A tyrosine on a helix of TrmB, a sugar-specific transcriptional regulator from Lactobacillaceae, lay in the middle of the site studied here. Around it were the polar and hydrophobic side chains of its own helix and a neighbouring loop rich in arginine and lysine. The starting design, a 90-residue minibinder, met this surface mainly through its third and fourth helices.

Target sequence: MTEVRMTEVRHQEQLTGIEKRVYESLPIGAANAIKVKDLALQLHVPWRRLYTILHALASRGYLVGSSRTKRGGVFKIQTSSEYWYNVRMLEKNANSYRERANGLRQHERRFE

Starting design: GLSADEILALLDGLTVASARRIARTVREDPSFTVRQLRRMADRLMDRRIQIEDELYEHPDGEGADELYDAFAAGYPLLDVILEAIERAEQ

Predicted complex (target, then binder):
Amino acid sequence: MTEVRMTEVRHQEQLTGIEKRVYESLPIGAANAIKVKDLALQLHVPWRRLYTILHALASRGYLVGSSRTKRGGVFKIQTSSEYWYNVRMLEKNANSYRERANGLRQHERRFE
Amino acid sequence: GLSADEILALLDGLTVASARRIARTVREDPSFTVRQLRRMADRLMDRRIQIEDELYEHPDGEGADELYDAFAAGYPLLDVILEAIERAEQ
Repeated sequence: MTEVRMTEVRHQEQLTGIEKRVYESLPIGAANAIKVKDLALQLHVPWRRLYTILHALASRGYLVGSSRTKRGGVFKIQTSSEYWYNVRMLEKNANSYRERANGLRQHERRFE
Repeated sequence: GLSADEILALLDGLTVASARRIARTVREDPSFTVRQLRRMADRLMDRRIQIEDELYEHPDGEGADELYDAFAAGYPLLDVILEAIERAEQ
């Protein structure tokens, strides 16, 4: 019973005090999204630190969604459409960065 | 009703009106295949990303309010398509 019980399940680990406050303060659903700077003011946390916390929560599998429109911001993902859209948006952005890096690597020999 | 190809064409231009028309068609027509519905979902998500990029670059540009409304209408439309995929896969 030891190895299975000792295996760490990443997103089921207890949140830290500030991480818990951040996640619990996210509005539910894209329609209720809040700007990161506004949430940072509400929580009395520097907005750059809040951004790092939100990134860490998402990377651990918490349902943190985002939109960068003027009416957008961050929110708890509620629906399948919010989930799949956010995944696709993130994958598209990651792919764009990968393509730029691949393009630069064509010149790798020049800078050996 | 609308064919799969007509829906894909409407998704390239997405409005509140076209979103509602597509949603009704997908709800009422069980003949769309999983493959067709997946193409619709992918096209819709890609169009919504395009709209989001436009609104980011030009948040107060000409027609921005209509684009915000179309973007928002894309969420319930995507829910309809995803639900249709689930039913078709059963």

All structures and outcomes were computed rather than measured, and real binding may differ. Each variant made one replacement in the working design, the best sequence up to that point, and was compared with it.

## Variant 1: E52L

E52L amounted to a large downgrade in predicted binding and was discarded. On binder helix 3, Glu52 had rested against target Ser67 and Thr69 and hydrogen-bonded to Ser67, Tyr85 and the backbone of Arg68. The variant could not be placed reliably on the target, probably because a leucine side chain cannot supply the bonds that linked these parts of the site.

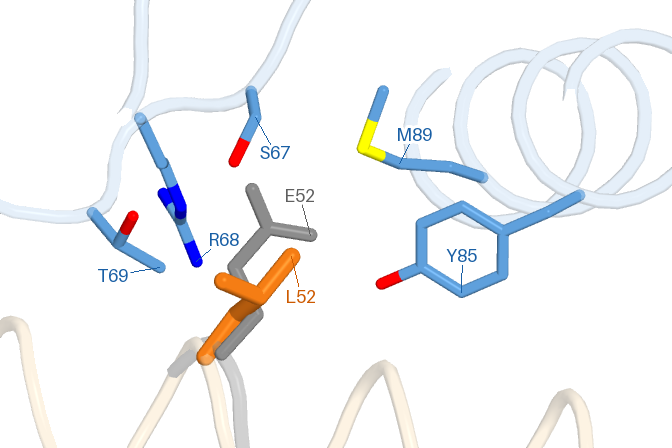
E52L laid onto the earlier design's pose, with the old side chain in gray, the new one in orange and target Ser67, Arg68, Thr69 and Tyr85 in blue. Each close-up shows one of several predicted models, with close polar atoms joined by dashes; the text counts only contacts that most of the models share.

## Variant 2: L78F

L78F gave a worse predicted binder, so leucine stayed. Leu78, on binder helix 4, had lain against target Ser81. The larger, rigid ring may have been hard to accommodate, although the modelled complex was too uncertain to show this.

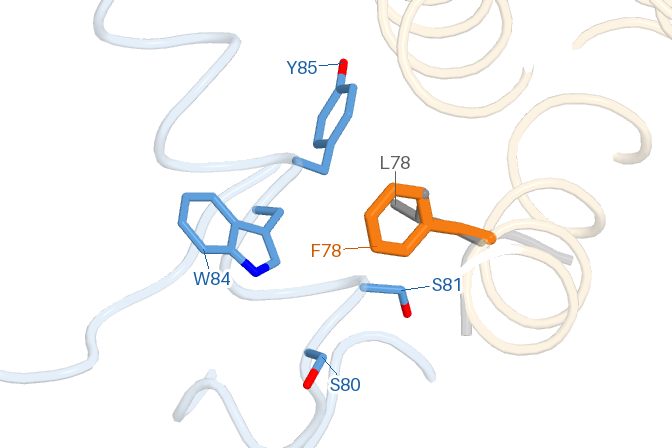
L78F beside target Ser80, Ser81, Trp84 and Tyr85.

## Variant 3: L78T

Modelling of L78T indicated impaired binding, and leucine was again retained. No dependable arrangement emerged to reveal what became of the contact with target Ser81. Since a smaller, polar residue and a larger, aromatic one both fell short, the position appeared to suit a medium-sized aliphatic side chain.

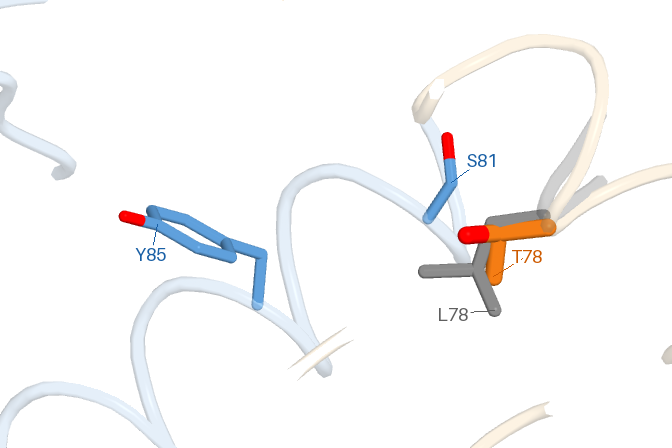
L78T beside target Ser81 and Tyr85.

## Variant 4: D42L

D42L was an upgrade to predicted binding and entered the working design. Asp42, on binder helix 3, had both touched target Arg88 and formed a salt bridge with it, whereas leucine kept only the packing. An exposed salt bridge often contributes little once the cost of displacing water is paid, and leucine may have been a better partner for the hydrocarbon stem of the arginine.

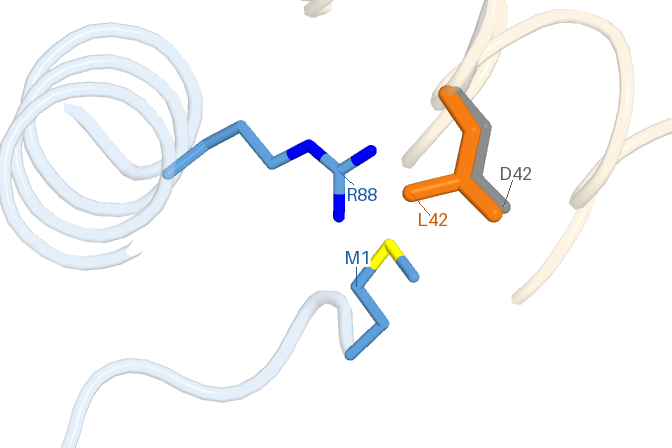
D42L with target Met1 and Arg88.

## Variant 5: D79P

D79P produced a far worse binder in the prediction and was set aside. Asp79, on binder helix 4, had hydrogen-bonded to the side chain and backbone of target Ser81, and the variant had no well-defined placement. Proline lacks the carboxylate and also tends to distort helices, so either effect could have been responsible.

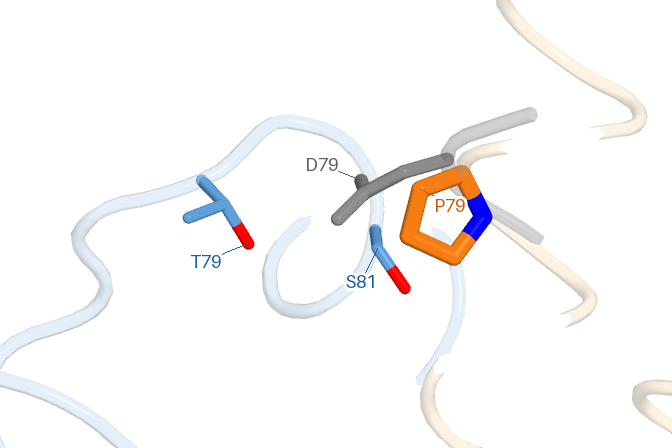
D79P near target Thr79 and Ser81.

## Variant 6: Y68D

The model showed essentially unaltered binding for Y68D, which was not adopted. Tyr68, on binder helix 4, had lain along target Thr69, Lys70 and Arg71 and hydrogen-bonded to the Lys70 backbone. Aspartate reached only Arg71, but formed a salt bridge with it.

Nearby contacts also shifted. Binder Asp65 switched from target Arg71 to Lys70, binder Asp69 paired with Arg71, and binder Glu52 gained a salt bridge to target Arg68 while losing its hydrogen bond to Ser67. The new charge pairing plausibly offset the lost packing and hydrogen bonding.

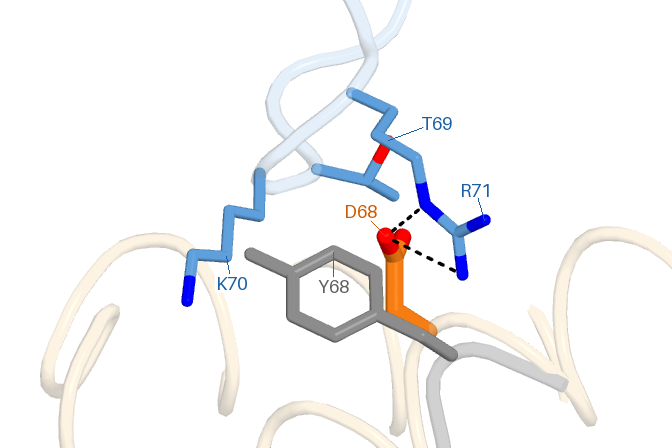
Y68D against target Thr69, Lys70 and Arg71.

## Variant 7: Y75F

Y75F counted as a downgrade to modelled binding, and tyrosine stayed. On binder helix 4, Tyr75 had contacted target Ala30, Ser81 and Glu82, with its own backbone hydrogen-bonded to Ser81. Phenylalanine kept Ala30 and Glu82 but lost Ser81 altogether. The hydroxyl had not made that hydrogen bond, so any influence it had on the bond was presumably indirect.

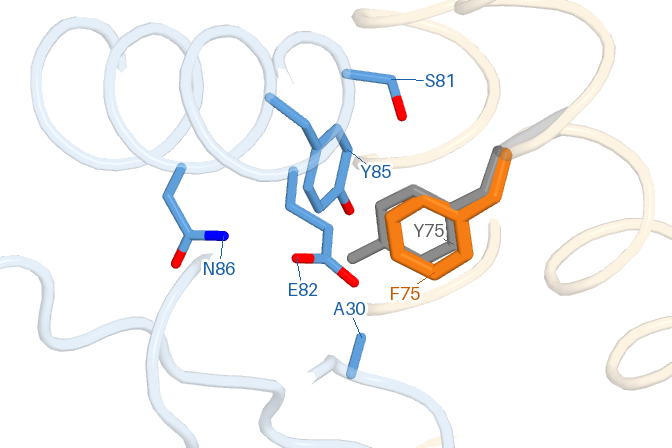
Y75F among target Ala30, Ser81, Glu82 and Tyr85.

## Variant 8: Y75H

Y75H brought no appreciable change in predicted binding and was not carried forward. Histidine gave up the contact with target Ala30, but remained against Glu82 and hydrogen-bonded to Ser81 through its side chain. Elsewhere, binder Phe71 gained packing, while binder Ile49, Glu52 and Leu55 each lost some. Set beside phenylalanine, this result suggested that position 75 benefited from a ring bearing a polar group.

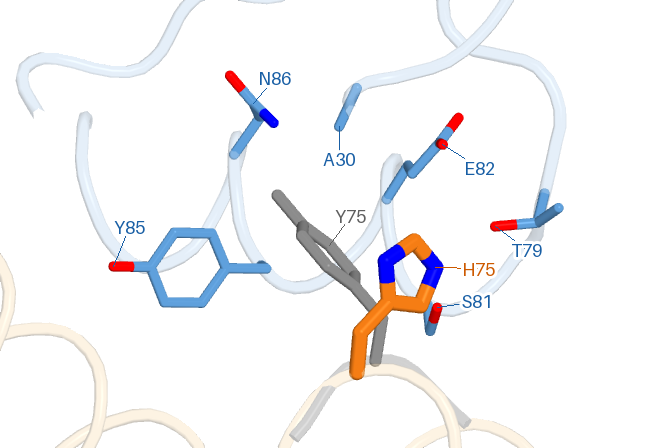
Y75H among target Ala30, Thr79, Ser81 and Glu82.

## Variant 9: R48V

For R48V, the computed result was impaired binding, and the working design was unchanged. Arg48, on binder helix 3, had leaned on target Tyr85 and hydrogen-bonded to it through the binder backbone. Valine still touched Tyr85, but the bond disappeared, as did the packing of binder Phe71 on that tyrosine and of binder Leu42 on target Arg88. A short, beta-branched residue is poorly suited to a helix and may have altered how this one was seated.

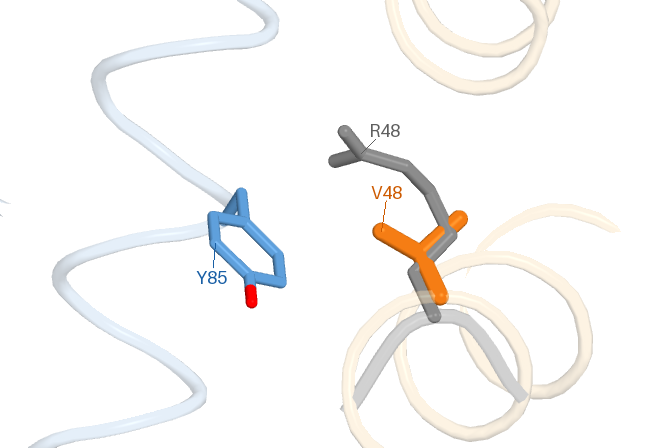
R48V next to target Tyr85.

## Variant 10: D79L

D79L was a severe downgrade to expected binding and was dropped. Leucine could not reproduce the hydrogen bonds from binder Asp79 to target Ser81, and the position of the binder became uncertain. Because leucine, unlike proline, is comfortable in a helix, loss of those bonds was the simplest explanation for both results.

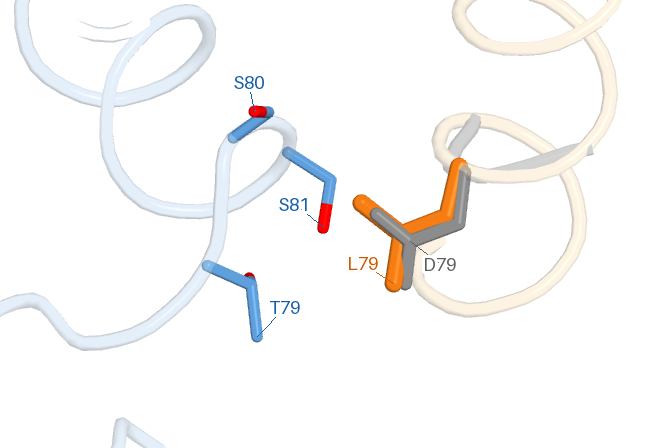
D79L laid onto the earlier design's pose, with target Thr79, Ser80 and Ser81.

## Variant 11: L42H

L42H yielded a far worse predicted binder, so leucine remained. Binder Leu42 had rested on target Arg88, whereas histidine gave no trustworthy complex. Its rigid, polar ring may have fitted poorly beside the arginine, but the contacts did not explain so large a loss.

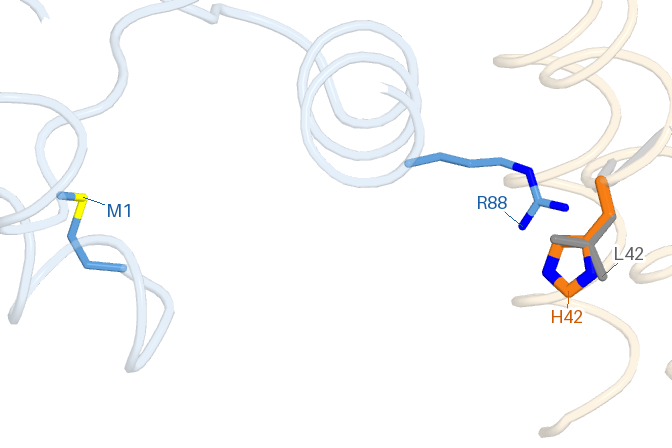
L42H with target Met1 and Arg88.

## Variant 12: Y68E

Modelling of Y68E indicated greatly improved binding, and it joined D42L in the working design. Where tyrosine had packed along the target loop and bonded to the Lys70 backbone, glutamate hydrogen-bonded to Thr69 and to the backbone at both Lys70 and Arg71, while still touching Arg71. Binder Asp69 gained a salt bridge to Arg71 and binder Phe71 settled against target Ser67 and Thr69, although binder Glu52 lost its hydrogen bond to Ser67.

Glutamate is one methylene longer than aspartate, which had made little difference here. The gain therefore probably depended on the carboxylate reaching the loop's hydrogen-bond donors, beyond simply adding negative charge.

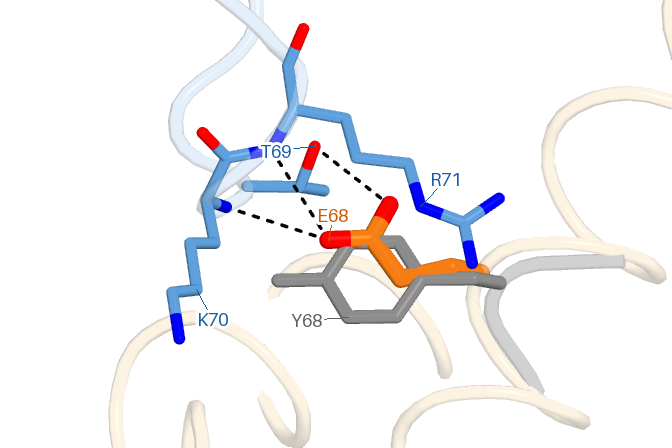
Y68E against target Thr69, Lys70 and Arg71.

## Variant 13: Y75F with Glu68 present

Y75F was again a downgrade to predicted binding and was not kept. This time phenylalanine preserved the contacts with target Ala30, Ser81 and Glu82, including the backbone hydrogen bond, and also touched Tyr85, while binder Phe71 lost contact with target Ser67. These small shifts did not readily explain the outcome, but its recurrence supported a role for the polar group on the ring.

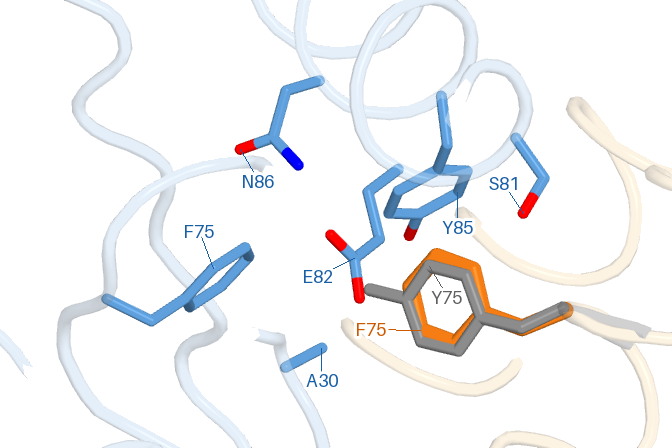
Y75F with target Ala30, Ser81, Glu82, Tyr85 and Asn86.

## Variant 14: R48M

R48M made a better predicted binder and was carried forward. Methionine stayed against target Tyr85 without the backbone hydrogen bond seen with arginine, and the other contacts held. Valine had also lost that bond, so it was unlikely to be decisive. A long, flexible, uncharged side chain probably suited the aromatic ring while leaving neighbouring packing intact.

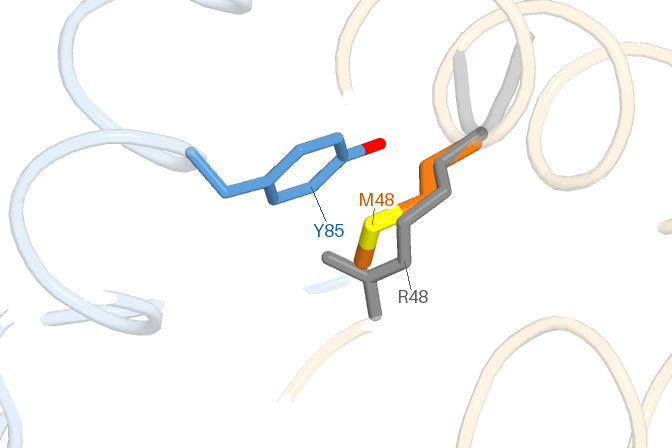
R48M next to target Tyr85.

## Variant 15: L42V

The computed binding of L42V was practically unaltered, and leucine was retained. The shorter valine only grazed target Arg88, against which leucine had packed. Close packing there was thus apparently not the main reason leucine had outperformed aspartate.

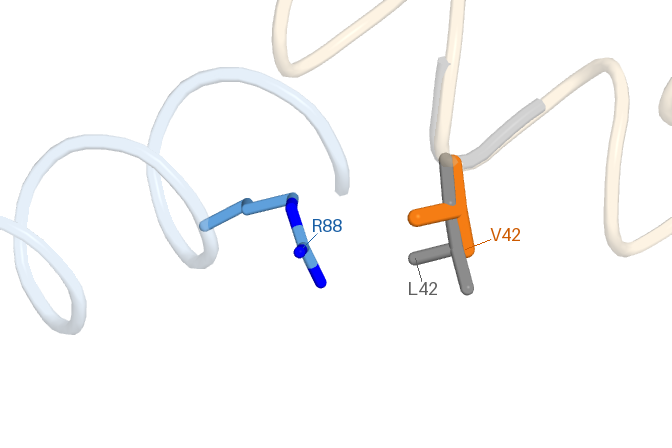
L42V beside target Arg88.

## Variant 16: L42Q

L42Q was a neutral replacement for predicted binding and was not adopted. Glutamine maintained the contact with target Arg88, and the backbone of binder Met48 gained a hydrogen bond to target Tyr85. With leucine, valine and glutamine about equal, and aspartate and histidine behind them, position 42 seemed to prefer an uncharged, non-aromatic residue, whether polar or not.

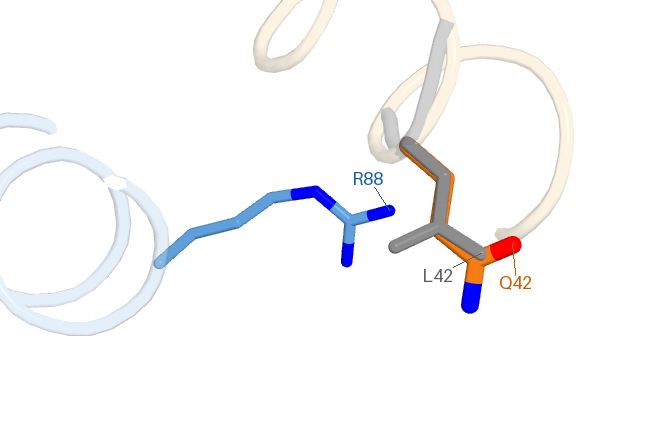
L42Q beside target Arg88.

## Variant 17: E68N

E68N gave a worse binder in the model, so glutamate stayed. Asparagine still touched target Arg71 but lost the hydrogen bonds to Thr69 and the backbone of Lys70 and Arg71. Being shorter and neutral, it probably lacked both the reach and the charge that suited this basic loop.

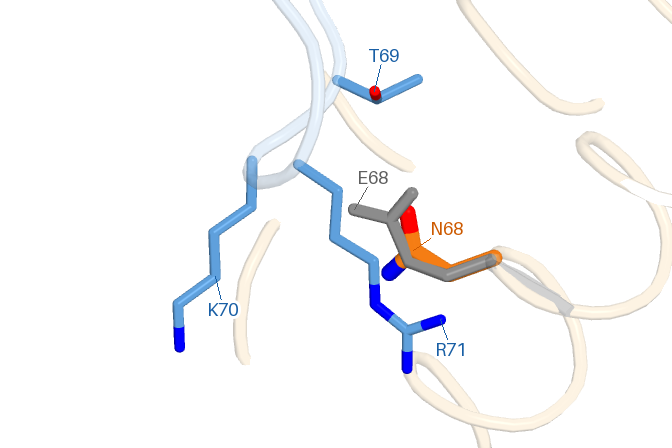
E68N against target Thr69, Lys70 and Arg71.

## Variant 18: D60F

Modelling of D60F showed binding about unaltered, and aspartate was kept. Asp60, in the binder loop between helices 3 and 4, had formed a salt bridge with target Lys70, and phenylalanine packed against the same lysine instead. Either the interactions were of similar value or this position contributed little.

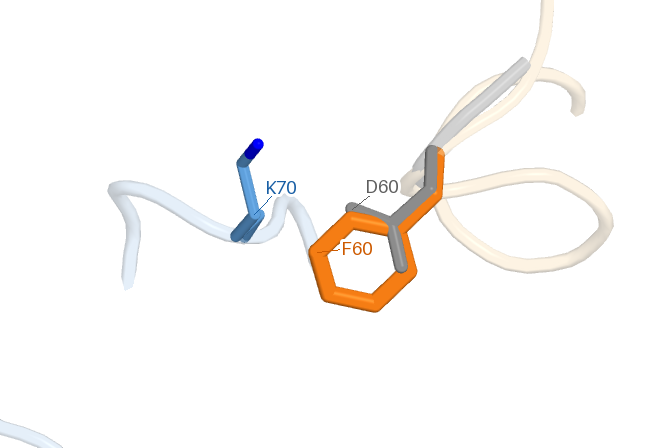
D60F beside target Lys70.

## The final design and the preferences of the site

The best design overall carried D42L, R48M and Y68E. It was predicted to bind far better than the starting design, and its interface was modelled with confidence.

Final design: GLSADEILALLDGLTVASARRIARTVREDPSFTVRQLRRMALRLMDRMIQIEDELYEHPDGEGADELEDAFAAGYPLLDVILEAIERAEQ

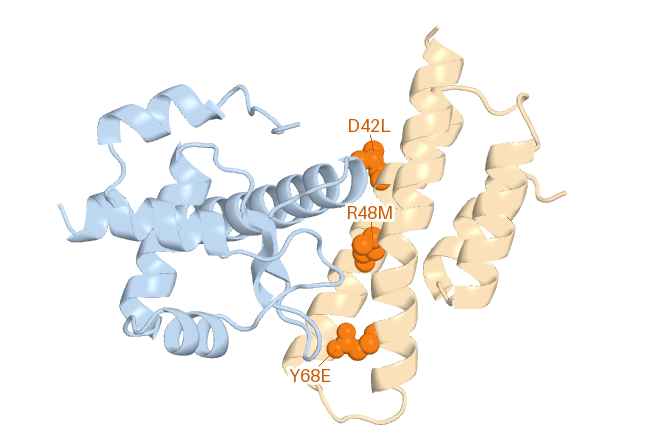
The whole final complex, with the target in pale blue, the binder in pale orange and the side chains changed by D42L, R48M and Y68E as orange spheres.

The predictions favored binder carboxylates placed within reach of the target's hydroxyls and backbone: Glu52 at Tyr85 and Arg68, Glu68 at the loop from Thr69 to Arg71, and Asp79 at Ser81. Leucine at 52, and leucine or proline at 79, were very costly, and the shorter aspartate and asparagine at 68 did not match glutamate. Salt bridges from binder positions 42 and 60, by contrast, were dispensable.

Along the target helix bearing Tyr85, the predictions favored a flexible methionine at binder position 48, a ring with a polar group (tyrosine or histidine) at 75, leucine at 78 and an uncharged, non-aromatic residue at 42. Binder Met45, Ile49, Phe71 and Leu82 supplied further hydrophobic packing but were never varied. On this computed evidence, the residues to avoid there were valine at 48, phenylalanine at 75, phenylalanine or threonine at 78, and aspartate or, above all, histidine at 42.